Antibody mutations against a heavy-metal-associated domain

An isoleucine on a helix, flanked by acidic and basic residues, is the landmark of this site on a heavy-metal-associated domain-containing protein from a Saprospiraceae bacterium. Every structure and binding effect described here is predicted by computation, not measured.

Target sequence: MNMEIKVENIKCNGCAHSIKTGLMKIDGIKEVDVDIEHGSIRIDCMENLDRDIITSKLHSMGYPEPGKGSGLTTATSFVSCMIGRVTS

Starting antibody Fv: VH: EVQLVESGGDLVKPGGSLKLSCAASGFTFSDYWMSWVRQTPDKRLEWVATIKKDGSETYYPDTVKGRFTISRDNAKNTLYLQMSSLKSEDTAMYYCTRVLIYGGGTSMLILYWGQGTSVTVSS VL: NIMMTQSPSSLAVSAGEKVTMNCKSSQSLVDEDDGTNDLAWYQQKPGQSPKLLIYWASARQSGVPDRFTGSGSGTDFTLTISSVQTEDLAVYYCHQGYKGFPTTFGGGTKLEIK

The two are predicted to dock like this:
Amino acid sequence: MNMEIKVENIKCNGCAHSIKTGLMKIDGIKEVDVDIEHGSIRIDCMENLDRDIITSKLHSMGYPEPGKGSGLTTATSFVSCMIGRVTS
Amino acid sequence: EVQLVESGGDLVKPGGSLKLSCAASGFTFSDYWMSWVRQTPDKRLEWVATIKKDGSETYYPDTVKGRFTISRDNAKNTLYLQMSSLKSEDTAMYYCTRVLIYGGGTSMLILYWGQGTSVTVSS
Amino acid sequence: NIMMTQSPSSLAVSAGEKVTMNCKSSQSLVDEDDGTNDLAWYQQKPGQSPKLLIYWASARQSGVPDRFTGSGSGTDFTLTISSVQTEDLAVYYCHQGYKGFPTTFGGGTKLEIK
């Protein structure tokens, strides 16, 4: 099935790489496409994977849905973005 | 709706064998890793076995390794636990569980629990 | 193997009171790659199977009331019920699913309502 999730804090290709890598570690995620310009993530996954599992994982990585961010999620996304740049 | 229905629990003597079944419905069974978790009479929970969605990998704690075998039939949407060399310490309610695997295949979250089937090992 | 220690083993409170219970792991449950804490909380009401309440330390499962809050990181985790209801009578278990097997449970905290 396909879903689209909007998030804050996507700023660069490093962020996009970290998001794709982190989500692809979840069993049942088939494909992840990150749109940096629009702050959106398209996900192709197995049937009945709960959307809340994916949004909760993104939140824990520092990419909350709009209006749910904090200084902690912003700081977390900065570190995640730096890791993504080094590993890409 | 996710449903997990266990069966096959019974009273058995030490050294005996028993096979538990879990009928799954409400989801694509072959897409999910499955586990067994037991609850002993003192209400403690213990993980017992995990099986990969295609059945190719199985995992056990030392307490049951070599005595228990988890298996699955994806065509019948059924999970199994073959128990042998049963001990009084194996007395428990046995739960079938659907799990999420993440962290590159090494981390586990238990999402859904069945109703349980009772196993009593007594002389 | 990661040991999980819960405290208190039991407590009794009146409806409407705030409840806090604790779970401690023998090693950090933080996934260094993404910051996730691999800690879940389960609720088991009398005569029922356990049900997922909180995962990744603080994410509420669908249908779980807002009065349930998970917090903590690393080795020290807390489940808080802000205003206990009579239907919250249960045993609460923490569980770690951190990197590999075996996964382990805490011994449980029994919550009673006076």
């Amino acid at each position: 099935m396909n879903m689209e999730i909007k998030v804050e804090n996507i700023k660069c290709n490093g962020c996009a790489h970290s998001i794709k890598t982190g989500l692809m570690k979840i069993d049942g995620i088939k494909e992840v496409d990150v749109d940096i310009e629009h702050g959106s993530i398209r996900i192709d996954c197995m049937e009945n994977l709960d959307r809340d599992i994916i949004t909760s994982k993104l939140h824990s990585m520092g990419y909350p849905e709009p209006g749910k961010g904090s200084g902690l999620t912003t700081a977390t996304s900065f570190v995640s973005c730096m890791i993504g740049r080094v590993t890409s | 709706e996710v449903q997990l229905v266990e069966s096959g629990g019974d009273l058995v003597k030490p050294g005996g064998s028993l096979k538990l079944s879990c009928a799954a419905s409400g989801f694509t069974f072959s897409d999910y890793w499955m586990s067994w978790v037991r609850q002993t009479p003192d209400k403690r929970l213990e993980w017992v076995a995990t099986i990969k969605k295609d059945g190719s990998e199985t995992y056990y704690p030392d307490t049951v390794k070599g005595r228990f075998t988890i298996s699955r039939d994806n065509a019948k949407n059924t999970l199994y636990l073959q128990m042998s060399s049963l001990k009084s310490e194996d007395t428990a309610m046995y739960y079938c569980t659907r799990v999420l695997i993440y962290g590159g295949g090494t981390s586990m979250l238990i999402l859904y629990w069945g109703q349980g089937t009772s196993v009593t090992v007594s002389s | 193997n990661i040991m999980m220690t819960q405290s208190p083993s039991s407590l009794a409170v009146s409806a409407g009171e705030k409840v806090t219970m604790n779970c401690k792991s023998s090693q950090s449950l933080v996934d260094e790659d993404d910051g996730t804490n691999d800690l879940a909380w389960y609720q088991q009401k009398p005569g029922q199977s356990p049900k997922l309440l909180i995962y990744w330390a603080s994410a509420r499962q669908s249908g779980v009331p807002d009065r349930f809050t998970g917090s903590g990181s690393g080795t020290d985790f807390t489940l808080t019920i802000s205003s206990v209801q009579t239907e919250d009578l249960a045993v609460y278990y923490c569980h770690q699913g951190y990197k590999g097997f075996p996964t382990t449970f805490g011994g449980g905290t029994k919550l009673e309502i006076k």

That isoleucine is I53. The site also includes the helical residues K25, D52, S56 and K57, and the loop residues I26, D27 and M46 through D50. Antibody residues are marked VH or VL and numbered sequentially along each chain; unmarked residues belong to the target. Each step mutates the best design so far and is compared with it.

Problem: What is the binding outcome of VH G26->A?

Solution: Predicted binding is essentially unchanged. This CDR-H1 glycine only grazes N48, and alanine makes no lasting contact, so there seems little to gain or lose. The starting design stays.

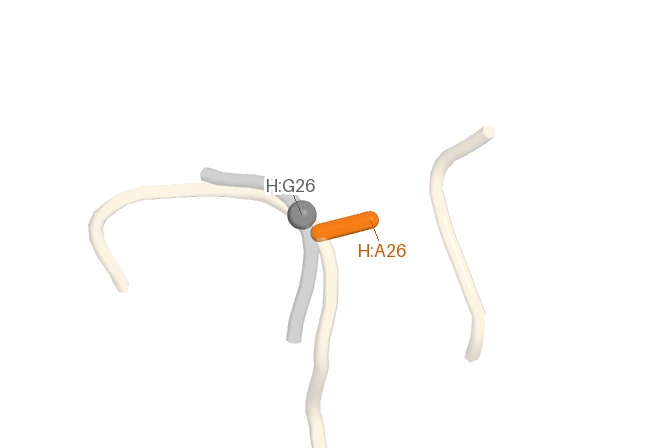
VH G26->A, with no target residue near enough to draw; close-ups show old side chains in gray, new ones in orange and target residues in blue. Dashes in these pictures mark polar contacts in a single prediction; the text counts only contacts that most of the models share.

Problem: Is a variant with VH T28->K, VL D34->L and VL A59->V likely to gain or lose affinity?

Solution: It is predicted to lose a great deal, and is dropped. VH T28 and VL A59 lightly touch N48 and S56, while VL D34 in CDR-L1 forms a salt bridge with K57. Leucine cannot pair with that charge, which may contribute, but the variant has no reliable pose and the mutations cannot be judged separately.

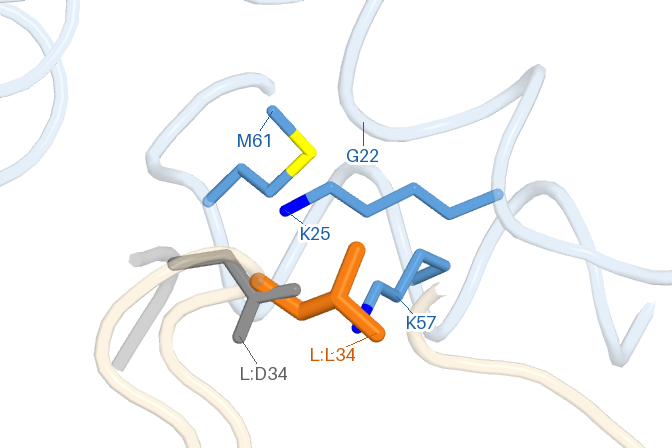
VL D34->L laid onto the earlier pose, near G22, K25, K57 and M61.

Problem: Is binding impaired by VH G26->H, VH D31->G and VH L100->M?

Solution: Yes, in the prediction, and none is kept. VH G26 is peripheral, but VH D31 rests against M46, and VH L100 in CDR-H3 covers I26 and I53. Removing one side chain and reshaping the other could loosen this packing, though the new contacts cannot be modelled with confidence.

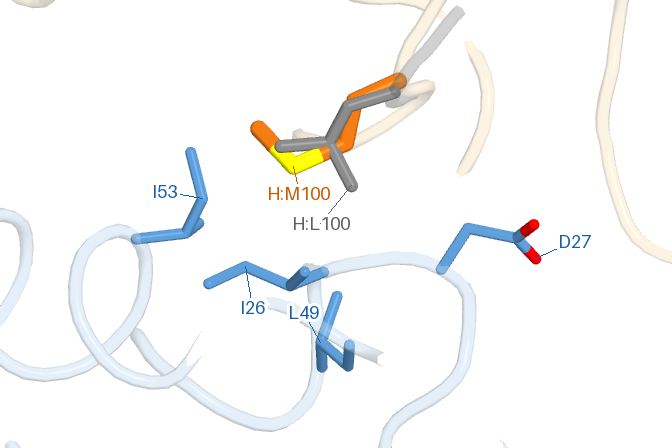
VH L100->M beside I26, D27, L49 and I53.

Problem: How do VH F27->R, VH L109->N and VH L111->V affect binding?

Solution: Predicted binding is severely impaired, and the variant is discarded. VH F27 skims N48 and the CDR-H3 leucines skim I53, too little contact to explain the loss. No dependable pose emerges. These hydrophobic residues may support the loops themselves, a role that charged, polar or shorter replacements could fill poorly.

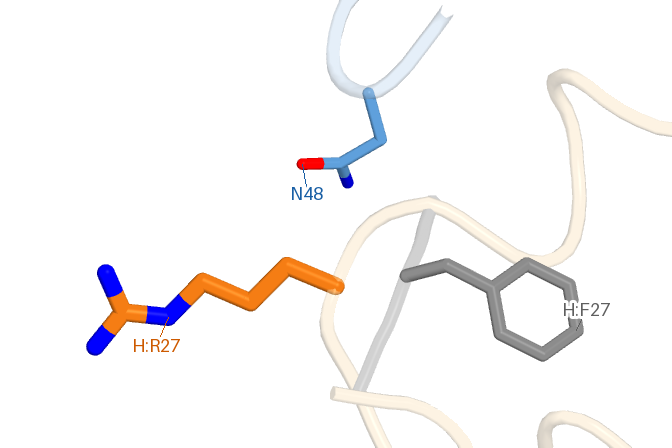
VH F27->R laid onto the earlier pose, near N48.

Problem: Should VH F27->Q, VH G103->W and VH G104->Y raise or lower affinity?

Solution: They are predicted to lower it, and are not kept. VH Q27 grazes N48 as the phenylalanine did. In CDR-H3, VH W103 turns a faint contact with K25 into packing and a backbone hydrogen bond, while VH Y104 loses the glycine's backbone bond to K25. VH Y102 and VL D34 also engage that lysine. The added contacts bring no benefit, perhaps because bulky residues strain a turn suited to glycine.

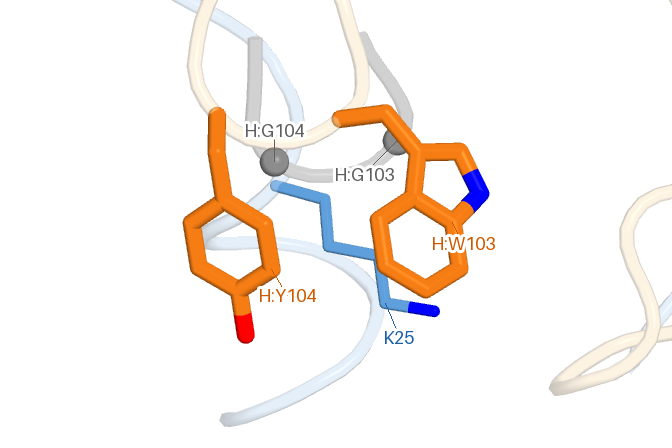
VH G103->W and VH G104->Y beside K25.

Problem: Does VH G26->S impair binding?

Solution: No, binding is predicted to be preserved. Like alanine, serine gives up the faint touch on N48. Elsewhere VH G103 gains a backbone hydrogen bond with K25 and VL D34 meets M61, without evident benefit. The starting design remains.

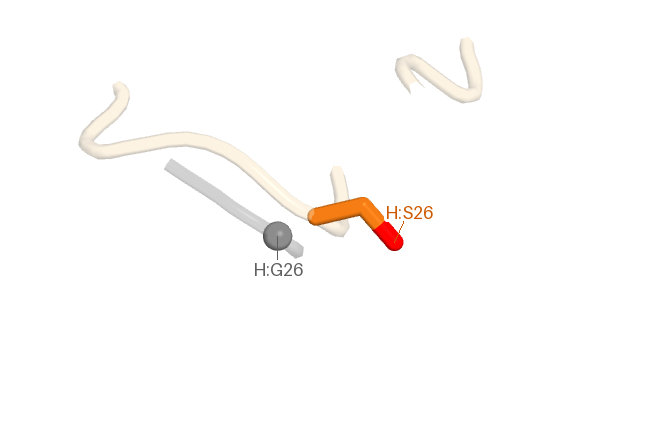
VH G26->S, with no target residue in drawing range.

Problem: What is the binding outcome of VL A59->T?

Solution: Predicted binding is impaired, so alanine stays. This CDR-L2 position goes from brushing S56 to pressing against it, while VH G103 and VL D33 add contacts with K25. The contacts alone do not explain the loss; a larger side chain may crowd the target helix or its own loop.

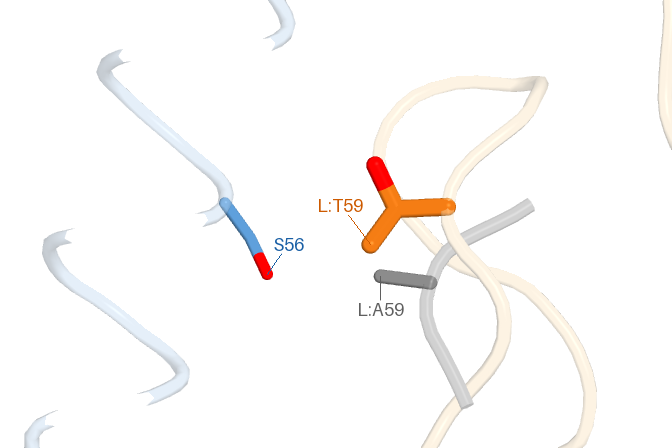
VL A59->T next to S56.

Problem: Is the VH Y32->F variant likely to gain or lose affinity?

Solution: It is likely to gain, and becomes the best design so far. The CDR-H1 tyrosine lies against M46 and hydrogen bonds to the backbone of E47 and N48. Phenylalanine gives up those bonds but contacts both M46 and N48. The VH T28 backbone now bonds to N48, and VH G103 to K25. Burying a hydroxyl costs it its contact with water, and a plain ring may simply sit better against this loop.

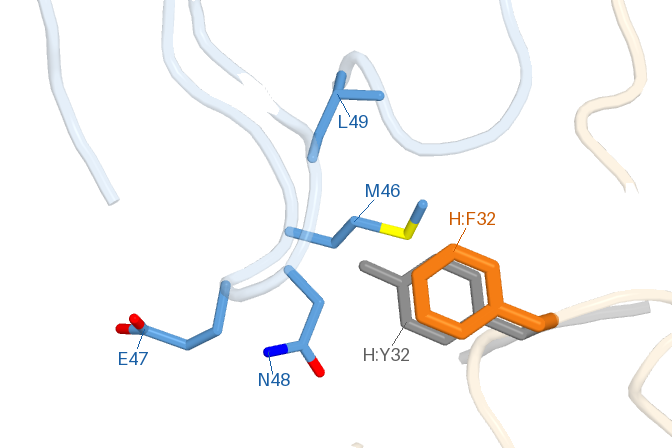
VH Y32->F beside M46, E47, N48 and L49.

Problem: Is binding impaired by VL T36->N?

Solution: No, it is predicted to hold. The CDR-L1 threonine hydrogen bonds to K57 and S60. Asparagine retains only the S60 bond, while VH L100 picks up contact with I26. Either small polar residue appears adequate, and threonine is retained.

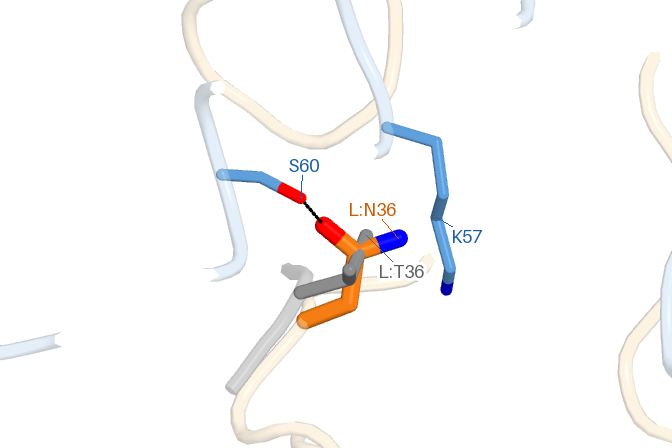
VL T36->N near K57 and S60.

Problem: What happens to binding with VH F32->Y, VH G103->P and VL A59->H?

Solution: It is predicted to fall sharply, and the variant, which cannot be placed reliably, is dropped. The reversion undoes the previous gain at M46 and N48. Proline restricts the backbone and lacks an amide hydrogen where VH G103 bonds to K25, and histidine adds bulk beside S56. Any of these could contribute.

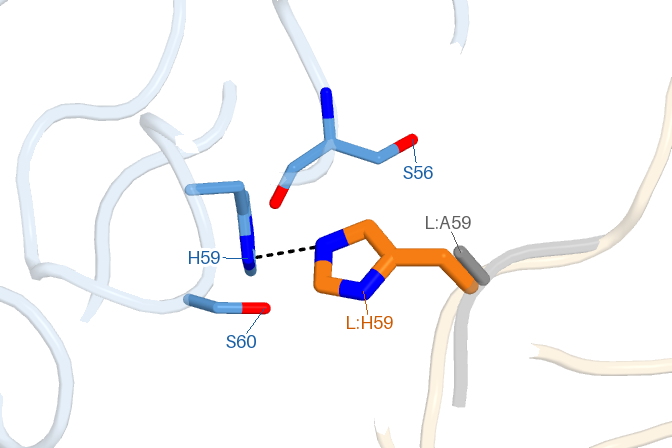
VL A59->H near S56, H59 and S60.

Problem: Is VL Q61->H likely to raise or lower affinity?

Solution: Probably neither; predicted affinity holds. The CDR-L2 glutamine has no persistent target contact, and histidine just reaches D50 and D52, apparently too lightly to matter. It is not adopted at this step.

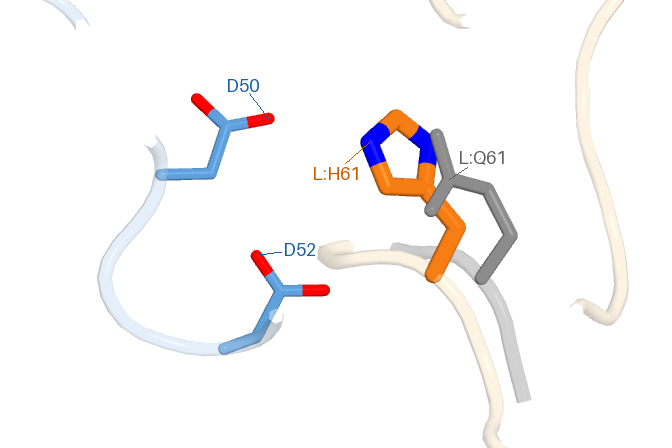
VL Q61->H near D50 and D52.

Problem: Do VH G105->D, VL V30->L and VL Q61->H impair binding?

Solution: No, predicted binding is about the same, and the best design so far stands. VH G105 only brushes K25, and none of the new side chains holds the target, so the aspartate finds no salt bridge. VH G104 loses its backbone bond to K25 while VL D34 settles against K57, with little net effect.

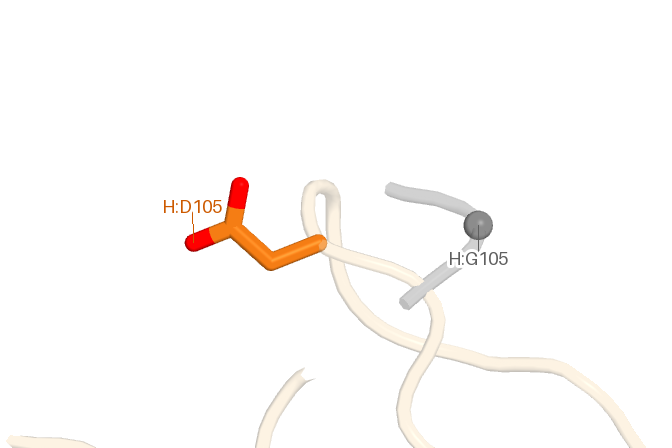
VH G105->D, with the old binder laid onto the new pose and no target residue near enough to draw.

Problem: What is the binding outcome of VH F27->L, VH G105->R and VL A59->L?

Solution: Predicted binding is greatly impaired, with no trustworthy pose, and the mutations are discarded. The original residues only skim N48, K25 and S56, respectively. Arginine may be repelled by K25, and leucine again enlarges VL A59, but neither cause is isolated.

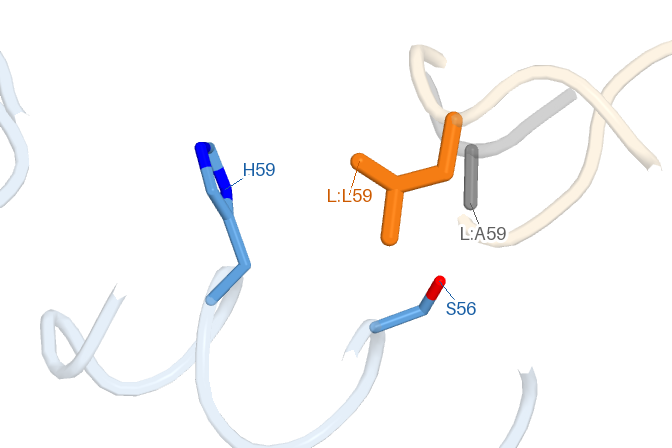
VL A59->L near S56 and H59.

Problem: Is a variant with VH T28->E, VH L100->F and VL D34->I likely to gain or lose affinity?

Solution: It is expected to lose heavily, and is set aside. VH T28 hydrogen bonds to N48, VH L100 sits against I53, and VL D34 pairs with K57 and touches M61. The new pose is uncertain. Isoleucine removes a complementary charge, phenylalanine may overfill the leucine's space, and glutamate may reach past N48.

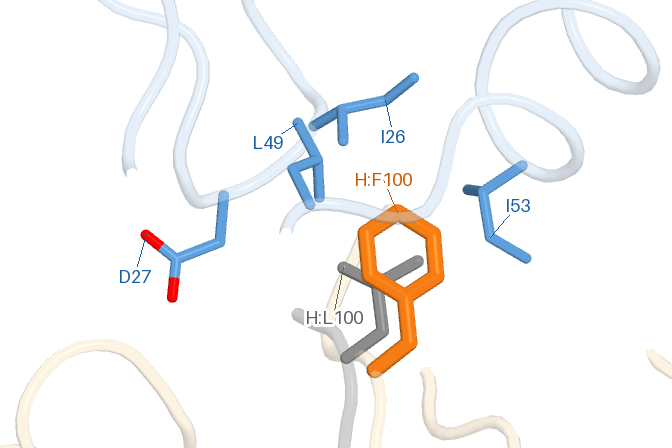
VH L100->F beside I26, D27, L49 and I53.

Problem: Is binding impaired by VH L111->M, VL Y55->F and VL Q61->H?

Solution: Not at all; it is predicted to improve, and this becomes the best design so far. Where leucine grazed I53, the longer VH M111 lies against both I53 and D50. At framework position VL 55, phenylalanine loses the tyrosine's hydrogen bonds to S56 and the D52 backbone but nestles against D52, I53 and S56. VL H61 now hydrogen bonds to D52.

Nearby, VH R98 gains a salt bridge with D50 and a bond to the N48 backbone, and VH L100 contacts I26, while VL D33 loses its salt bridge with K25. The histidine made no difference alone, so the gain probably needs one or both of the other mutations, perhaps through a closer fit around I53.

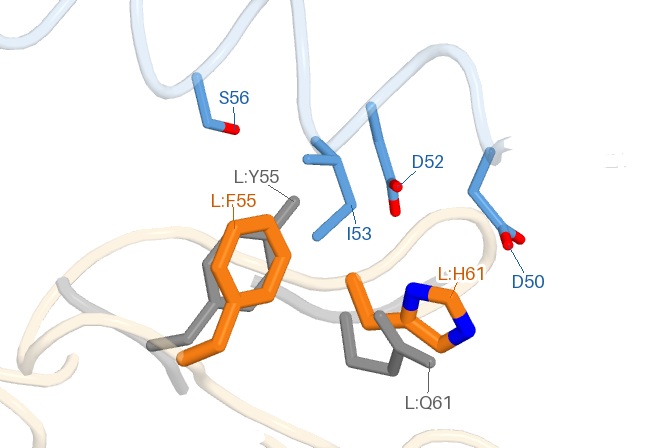
VL Y55->F and VL Q61->H beside D50, D52, I53 and S56.

Problem: How does VH D31->N affect binding?

Solution: Predicted binding is unchanged. Asparagine rests against M46 as aspartate does, suggesting that charge matters little here. VH L100 slips away from I26 at no clear cost. Aspartate stays.

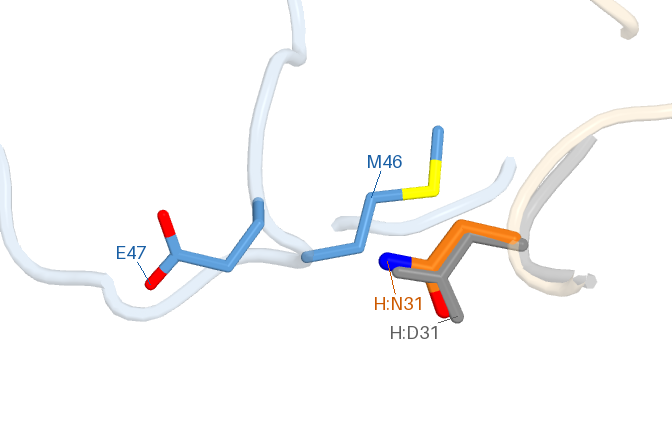
VH D31->N near M46 and E47.

Problem: Should VH W33->R, VH K53->N and VL H61->N raise or lower affinity?

Solution: They are predicted to lower it greatly, and are rejected. The tryptophan barely reaches D27; its arginine replacement takes over the salt bridge to D27 that VH K53 in CDR-H2 gives up. VL N61 loses the bond to D52. Although VL D33 regains K25, VH R98 lets go of N48 and D50, and VH M111 leaves D50. Replacing the salt bridge apparently cannot offset these losses or the removal of a large ring.

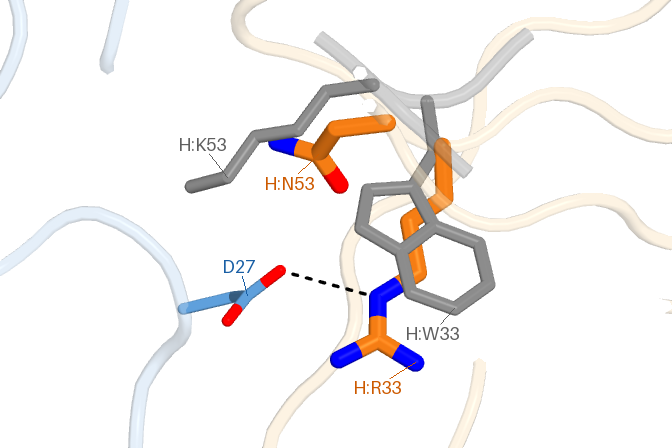
VH W33->R and VH K53->N beside D27.

The best design overall comes from step 15 and carries VH Y32->F, VH L111->M, VL Y55->F and VL Q61->H. It is predicted to bind far better than the starting antibody, and its interface is modelled with confidence.

Final sequence: VH: EVQLVESGGDLVKPGGSLKLSCAASGFTFSDFWMSWVRQTPDKRLEWVATIKKDGSETYYPDTVKGRFTISRDNAKNTLYLQMSSLKSEDTAMYYCTRVLIYGGGTSMLIMYWGQGTSVTVSS VL: NIMMTQSPSSLAVSAGEKVTMNCKSSQSLVDEDDGTNDLAWYQQKPGQSPKLLIFWASARHSGVPDRFTGSGSGTDFTLTISSVQTEDLAVYYCHQGYKGFPTTFGGGTKLEIK

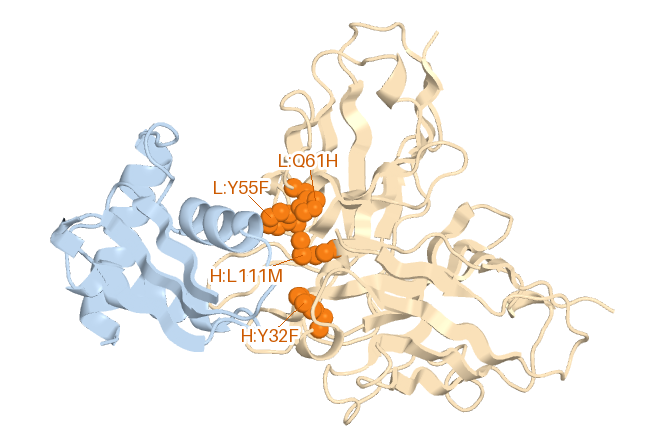
The final complex, with the target pale blue, the binder pale orange and the changed side chains as orange spheres.

The predictions favor a hydrophobic core around I53, made by VH L100, VH M111, VL F55 and VL W56, with VH L100 and VH Y102 covering I26. Against M46 and N48 they favor phenylalanine over tyrosine at VH 32, the only gain traced to a single mutation.

Around that core, the favored design matches charges: VH K53 with D27, VH R98 with D50, and VL D34 with K57. VL H61 hydrogen bonds to D52, and a small polar residue suits VL 36. The CDR-H3 backbone holds D27 through VH I101 and K25 through VH G103 and VH G104.

The predictions argue against enlarging VL A59. More tentatively, since these mutations came in groups, they disfavor replacing VH F27 or VH L100, making VL D34 hydrophobic, putting bulk or proline in place of VH G103 and VH G104, and moving the D27 salt bridge from VH 53 to VH 33.